# Editing a nanobody against a bacterial universal stress protein

The target is a universal stress protein from a Cyclobacteriaceae bacterium, possibly only one domain of it. The binder is a nanobody of 112 residues.

Target sequence: MKIMIASDLSENSLLMIEEGVKLARQLNGAVWIIHVVDNTSQYSNLAPGLPKVWNWEEIEQYAIEFLTRETQKYGDVDKEVMVRIGDPKKEIIEQATKLDISYLIIGTHGNTGLSHWVMGSNAEYLIRHATVPVIVVPYKKEAH
Starting nanobody: EVQLVESGGGLVQAGGSLRLSCVASGIDFGNGLNAWYRQPPGNERDWVATIYGLLKKYADSVKGRFTVSRDNAKNTLYLQMNSLEPEDTATYYCWDNKHQIWGQGTLVTVSS

Predicted structure:
Amino acid sequence: MKIMIASDLSENSLLMIEEGVKLARQLNGAVWIIHVVDNTSQYSNLAPGLPKVWNWEEIEQYAIEFLTRETQKYGDVDKEVMVRIGDPKKEIIEQATKLDISYLIIGTHGNTGLSHWVMGSNAEYLIRHATVPVIVVPYKKEAH
Amino acid sequence: EVQLVESGGGLVQAGGSLRLSCVASGIDFGNGLNAWYRQPPGNERDWVATIYGLLKKYADSVKGRFTVSRDNAKNTLYLQMNSLEPEDTATYYCWDNKHQIWGQGTLVTVSS
């Protein structure tokens, strides 16, 4: 059984990974942690005409190192870290299909103080188009 | 209207600390790429720090003294500046990569 967890490298996604690992333990499953560096913007991750801040390959490498370090504490679970560059919603579906993922875990934006949840466009797309079961973990706000 | 507004600059003695804020309106920072740049008087605008999700990168000249952070609930980017030196004197600018916009800048002056 393979569980994929989509991370946006936020504090809330670290909490979501913890919940997904708890589920993987109960299911005796392996965990795939995926982050996609969004390169679909026409603009680079660099300020025009100014010194480089990062290139896509640097972001990829730092994200791999970050997720590996932050998940090292889950040594009791078989896990893999995957970082892709591309369109997040399309890459996640493609990799979930390729790897024969049993469950895809995604987060969502938290309540905005309205009576309704506000869902990000990637999460909405994944719910509509995923070919595997999707588990949505509510987004927790850090401030009140 | 989409804008970034920096604040928290001022006059400080060498060795002191300041915290800069950049509040976004009309857009969300989210977990995207944001950066701080600075322009010393009479010089070009230089990169200071970048944040992407929880990933952070710093220019060598500020590493260990400056910390970038972001509070998405307040839609605010921060730069904590410690152990300030006279060469840190500059106008500091906030950058949002997704929307390709700058703030107006906030002046930091570090006296000897």

Every structure and every binding outcome here comes from a computer model; nothing was measured in a laboratory. Residues are numbered sequentially along each chain, not by an antibody scheme.

The site combines a greasy surface with a polar rim. On the target, Trp56, Ile59, Tyr62, Ala63 and Phe66 lie on helices, as do Glu11 and Leu14. His35 to Asp38 are on strands, and loops supply Asp8, Leu9, Ser10 and the stretch from Ser41 to Val53. In the starting model, the nanobody's CDR2 does much of the work. Its Tyr52 hydrogen-bonds to target His35, its Leu54 pairs backbone to backbone with Leu9, its Leu55 sits among Tyr62, Ala63 and Phe66, and its Lys57 forms a salt bridge with Glu58. From CDR1, Asn31 hydrogen-bonds to Asp8. In CDR3, Asn97 bonds to the backbone of Ser44. Framework residues Tyr37, Arg45 and Trp47 cover the loop around Leu50 and Val53.

Each variant below is made from the incumbent, the best design up to that point.

1. What happens in CDR2 with tyrosine 52 to arginine and leucine 55 to glutamine? Result: the variant is a far poorer predicted binder, and the starting design stays the incumbent. Tyr52 had touched Leu9, Trp54 and Ile59 and bonded to His35, while Leu55 filled the greasy patch by Tyr62 and Phe66. With both replaced, the model no longer settles on a placement for either residue. A likely reason is that a charged and a polar side chain suit these nonpolar surroundings badly.

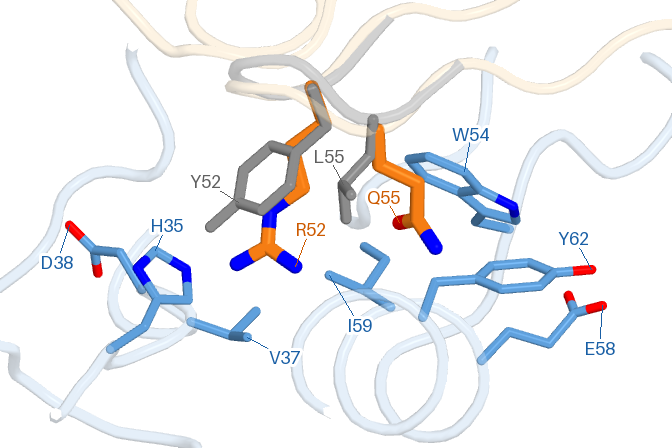
Tyrosine 52 to arginine and leucine 55 to glutamine, with old side chains gray, new ones orange and target residues blue, among them Trp54, Ile59 and Tyr62; the variant is laid onto the earlier pose. Throughout, dashed lines are the polar contacts of just the one model drawn; the text counts only contacts that most of the models share.

2. How does the starting design respond to leucine 54 to proline in CDR2 and asparagine 97 to serine in CDR3? Result: predicted binding is essentially unchanged, so neither edit is kept. Pro54 still meets Leu9 and Phe66 but loses the backbone pairing with Leu9 and the contacts with Ser10, Glu11 and Leu14. Ser97 only grazes Ser41 and Ser44, though neighbouring Lys98 gains a backbone hydrogen bond to Ser41. The contacts do not explain why so many losses cost so little.

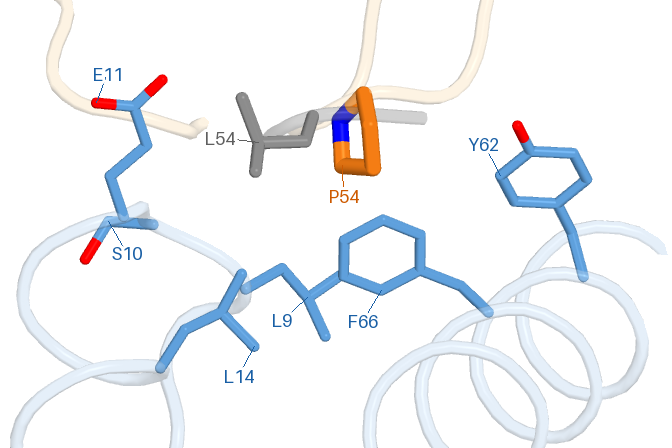
Leucine 54 to proline, near target residues Leu9, Glu11 and Phe66.

3. What do asparagine 31 to tryptophan in CDR1 and leucine 55 to isoleucine in CDR2 do together? Result: this is a better predicted binder and becomes the incumbent, carrying both edits. Asn31 gives up its hydrogen bond to Asp8, and Trp31 rests on Ser10 instead. Ile55 keeps Tyr62 and Phe66 but not Leu9, Trp54 or Ala63. The pose shifts: Leu33 reaches Ile59 and Lys98 reaches Asp38, while the Lys57 salt bridge with Glu58 disappears. With gains and losses on both sides, the contacts do not show which edit helps.

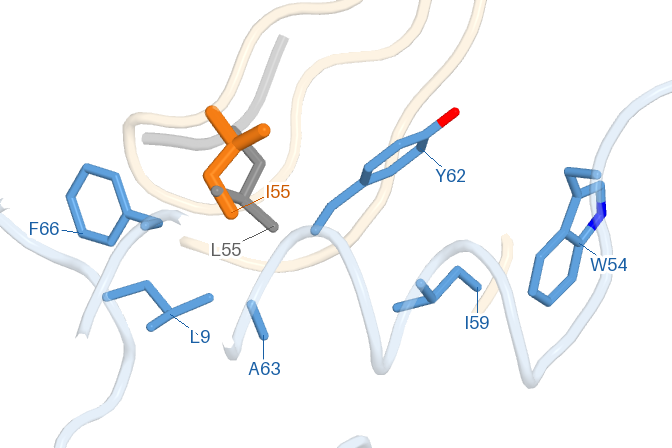
Leucine 55 to isoleucine, beside target residues Tyr62, Ala63 and Phe66.

4. What if isoleucine 55 goes back to leucine while lysine 98, in CDR3, becomes tyrosine? Result: predicted affinity is lower, and the incumbent stands. Leu55 regains Leu9 and keeps Tyr62 and Phe66, so its own contacts look sound. Lys98 had a salt bridge with Asp38 and a backbone hydrogen bond to Ser41, whereas Tyr98 merely brushes Ser41. The missing positive charge opposite Asp38 may be part of the cost, but the edits were not separated.

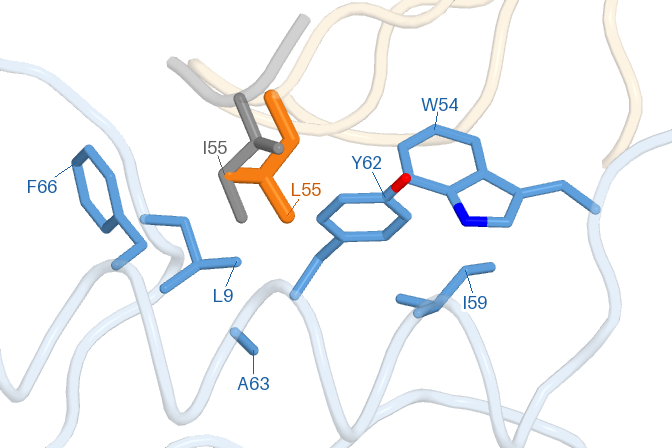
Isoleucine 55 to leucine, beside target residues Leu9, Tyr62 and Phe66.

5. Does the interface change with threonine 50 to isoleucine in CDR2 and asparagine 97 to glutamate in CDR3? Result: the variant is more likely to bind, by the model, and both edits are carried forward. Thr50 had no steady contact in the incumbent; Ile50 touches Trp54. Asn97 had only skimmed Trp54 and Trp56, while Glu97 hydrogen-bonds to Ser41 and lies against Trp56. Lys98 loses its contacts with Asp38 and Ser41. Glutamate's longer side chain probably helps it reach Ser41, though the gain cannot be assigned to one edit.

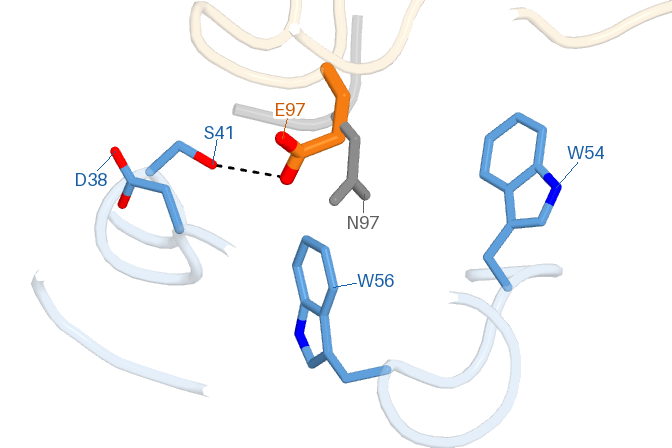
Asparagine 97 to glutamate, near target residues Ser41, Trp54 and Trp56.

6. How do leucine 33 to arginine in CDR1 and leucine 54 to isoleucine in CDR2 fare? Result: the pair is greatly inferior by the score, and the incumbent remains. Arg33 actually gains contacts, with a hydrogen bond to the backbone of Trp54 and new touches on Trp56 and Ile59. Ile54 keeps the backbone pairing with Leu9 and its neighbours Ser10, Glu11 and Phe66. As the pose moves, Ile55 loses Phe66 and Ile57's predecessor, Lys57, loses Tyr62. Those losses seem too small to explain so large a drop.

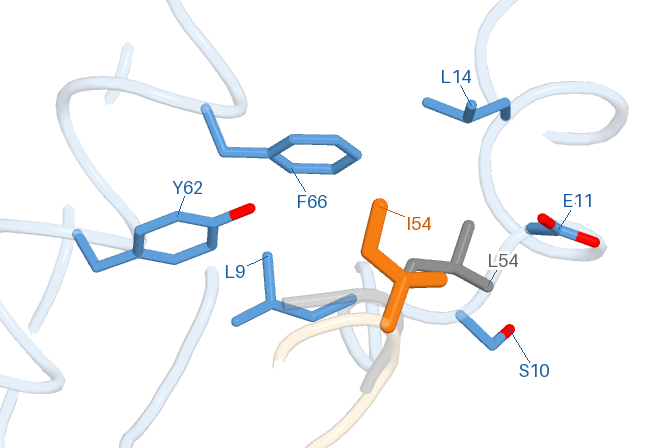
Leucine 54 to isoleucine, near target residues Leu9, Ser10, Glu11 and Phe66.

7. Can CDR2 take glycine 53 to tyrosine, alongside glutamine 100 to leucine in CDR3? Result: predicted binding is sharply reduced, and neither edit is adopted. Gly53 had lain lightly by Asp8 and Leu9, and Gln100 had touched Leu46. The model now places neither new side chain with confidence. Glycine has no side chain, so a bulky tyrosine may simply lack room here.

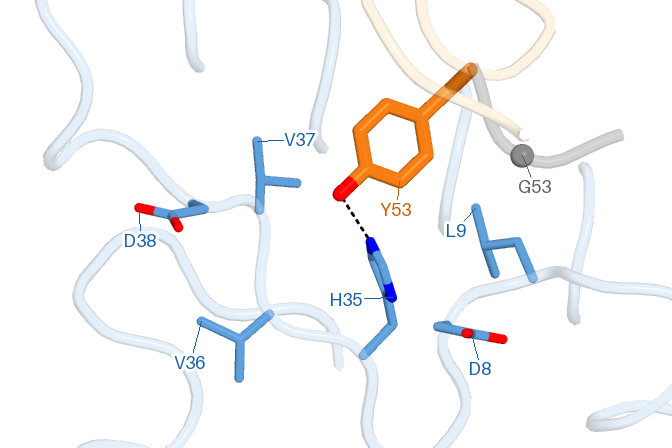
Glycine 53 to tyrosine, near target residues Asp8, Leu9 and His35.

8. What follows from alanine 35 to glycine in CDR1 and isoleucine 55 to asparagine in CDR2? Result: this is a much poorer predicted binder, and the incumbent is kept. Ala35 had touched Trp54, and Gly35 has no steady contact. Asn55 holds on to Tyr62 but loses Phe66, and in the shifted pose Leu54 loses its backbone pairing with Leu9. Asparagine's polar side chain is probably a weak match for Phe66.

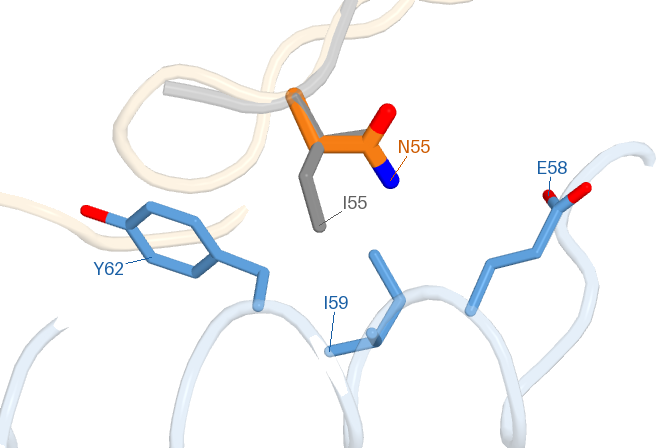
Isoleucine 55 to asparagine, near target residues Glu58, Ile59 and Tyr62, with the old binder laid onto the new pose.

9. How much do small trims matter, with isoleucine 55 to valine and glutamate 97 to aspartate? Result: predicted affinity is far lower, and the incumbent holds. Val55 keeps both Tyr62 and Phe66. Asp97 keeps Trp56 but loses the hydrogen bond to Ser41, perhaps because its side chain is shorter. That one lost bond hardly accounts for the size of the fall.

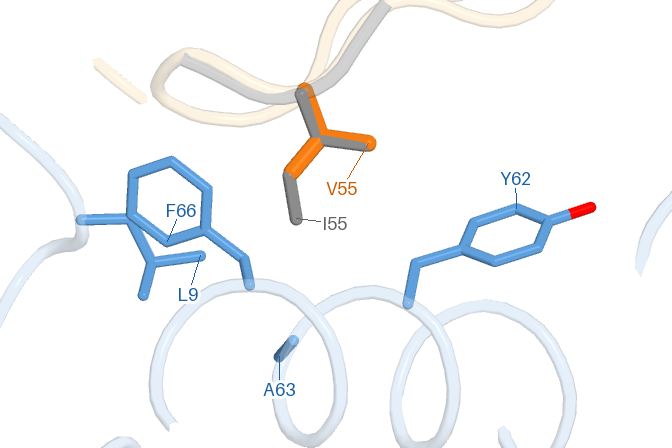
Isoleucine 55 to valine, beside target residues Tyr62, Ala63 and Phe66.

10. What if two polar groups go, through tyrosine 52 to phenylalanine and glutamate 97 to valine? Result: the variant is less likely to bind, by the model, and is set aside. Phe52 keeps Leu9 and Ile59 and adds Tyr62, but loses His35. Val97 only skims Ser41 and Trp56. Neither new side chain can make the hydrogen bond its predecessor made, which plausibly explains the decline.

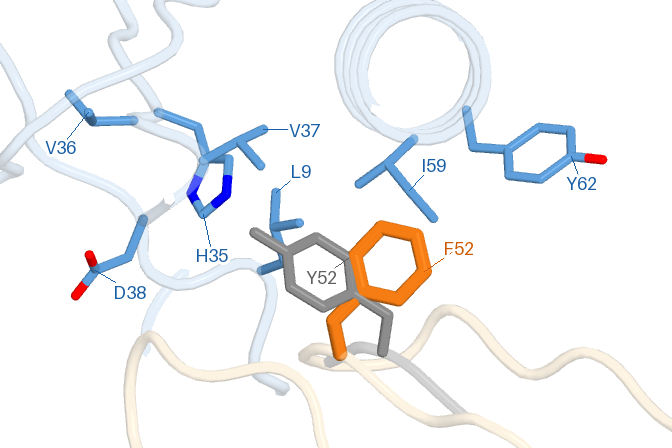
Tyrosine 52 to phenylalanine, near target residues Leu9, His35 and Ile59.

11. What do lysine 57 to isoleucine in CDR2 and glutamine 100 to asparagine in CDR3 bring? Result: predicted binding is improved, and the variant becomes the incumbent with both edits. Ile57 touches Tyr62, as Lys57 did, and nearby Ile55 gains Ala63. Asn100 gives up Leu46 and just reaches Asn45. A nonpolar side chain may suit the Tyr62 ring better than a charged one, but the two edits were not tested apart.

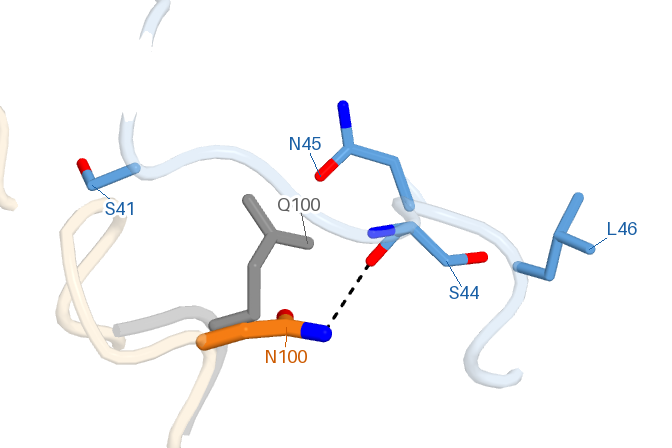
Glutamine 100 to asparagine, near target residues Asn45 and Leu46.

12. Is there space for isoleucine 55 to phenylalanine, with lysine 56 to isoleucine next to it? Result: the variant is a far poorer predicted binder, and the incumbent stays. Position 56 has no steady contact before or after. Phe55 touches Ile59 and Tyr62 but loses Ala63 and Phe66. The pose shifts, costing Leu54 its backbone pairing with Leu9 and Ile57 its contact with Tyr62. Phenylalanine's greater bulk may be what disturbs the fit.

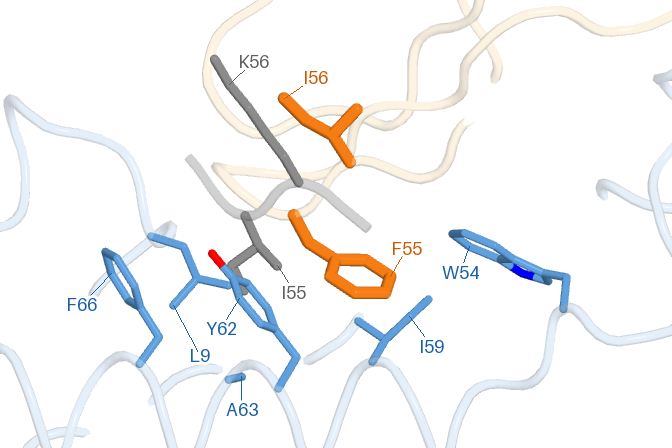
Isoleucine 55 to phenylalanine and lysine 56 to isoleucine, near target residues Ile59, Tyr62 and Phe66.

13. What happens with isoleucine 50 to phenylalanine and tyrosine 52 to isoleucine, both in CDR2? Result: predicted binding is heavily reduced, and the edits are dropped. Phe50 gains Tyr62 where Ile50 had no steady contact. Ile52 keeps only Leu9, losing Val37, Ile59 and the hydrogen bond to His35. Isoleucine has no polar group to replace that bond, a likely part of the loss.

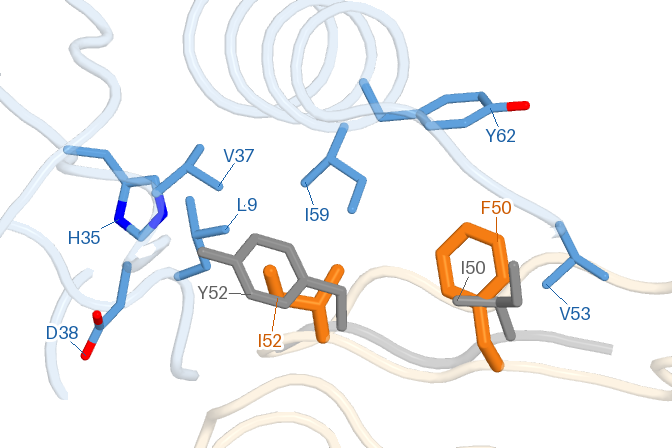
Tyrosine 52 to isoleucine and isoleucine 50 to phenylalanine, near target residues His35, Val37, Ile59 and Tyr62.

14. Could a charge help, with leucine 54 to arginine in CDR2 and tryptophan 95 to tyrosine in CDR3? Result: the variant is far inferior by the score, and the incumbent remains. Arg54 forms a salt bridge with Glu11 and still meets Phe66, but the backbone pairing with Leu9 and the contact with Ser10 are gone. Tyr95 gains Trp54, where Trp95 had only grazed Asn45. The new salt bridge evidently does not make up for the rest in the prediction.

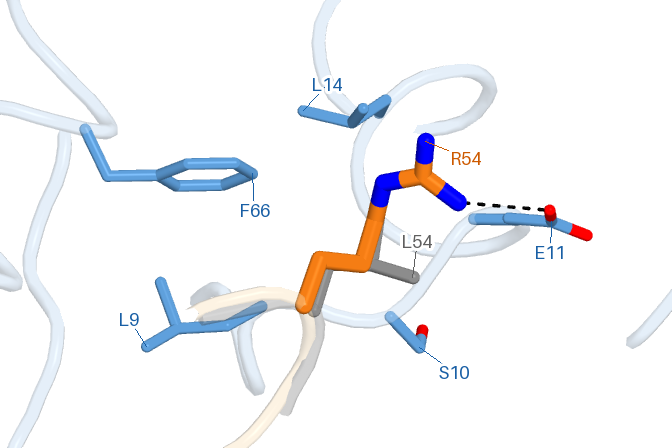
Leucine 54 to arginine, near target residues Leu9, Glu11 and Phe66.

15. What do tryptophan 31 to glutamine in CDR1 and tyrosine 52 to valine in CDR2 do? Result: predicted affinity drops steeply, and the incumbent is retained. Gln31 touches Asp8 and Ser10, so it keeps its place. Val52 barely meets Leu9 and loses His35, Val37 and Ile59. Valine is smaller and cannot hydrogen-bond through its side chain, which probably matters here.

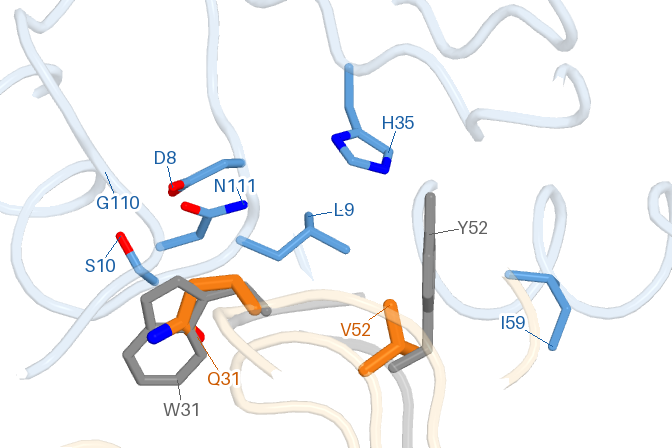
Tryptophan 31 to glutamine and tyrosine 52 to valine, near target residues Asp8, Ser10, His35 and Ile59.

The overall best is variant 11, predicted to be a far better binder than the starting design. It carries Trp31, Ile50, Ile55, Ile57, Glu97 and Asn100.

Final nanobody: EVQLVESGGGLVQAGGSLRLSCVASGIDFGWGLNAWYRQPPGNERDWVAIIYGLIKIYADSVKGRFTVSRDNAKNTLYLQMNSLEPEDTATYYCWDEKHNIWGQGTLVTVSS

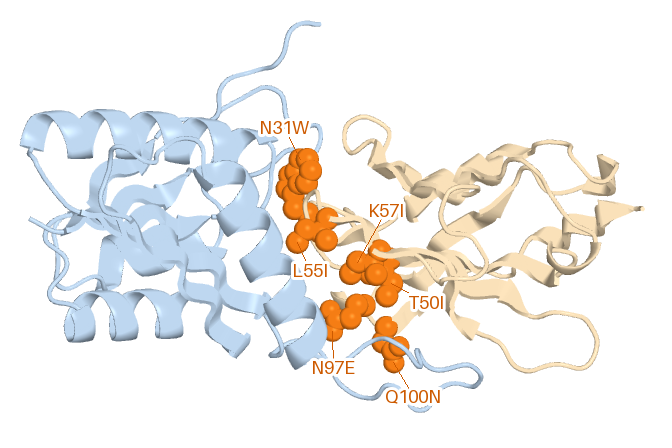
The whole final complex, with the target pale blue, the nanobody pale orange and the side chains that differ from the start shown as orange spheres.

What does this target want from a binder? The predictions favor a CDR2 that is mostly nonpolar, with one well-placed polar group. At 52, they favor tyrosine, which combines an aromatic ring by Leu9 and Ile59 with a hydrogen bond to His35. Arginine, phenylalanine, isoleucine and valine all lost there, phenylalanine by less than the others, though always alongside a second edit. At 55, they favor a mid-sized nonpolar side chain against Tyr62, Ala63 and Phe66. Isoleucine is in the best design; glutamine, asparagine and phenylalanine came with large drops, while the results for leucine and valine are clouded by their partner edits.

At 54, leucine is the safe choice, keeping the backbone pairing with Leu9. Arginine and isoleucine fell in paired tests, yet proline made no difference in the starting design. At 57, isoleucine against Tyr62 looks favorable, and at 53 glycine is best left alone. In CDR3, glutamate at 97 is favored over aspartate and valine, although the final model shows it touching Trp56 without a steady bond to Ser41. Tryptophan at 31 arrived with a gain, but its own share is unproven. Framework Tyr37 and Trp47 cover Leu50, Pro51 and Val53 and were never varied. Above all, avoid placing charged or polar side chains in the greasy CDR2 patch, and do not count new contacts alone as progress: several variants gained them and still fell.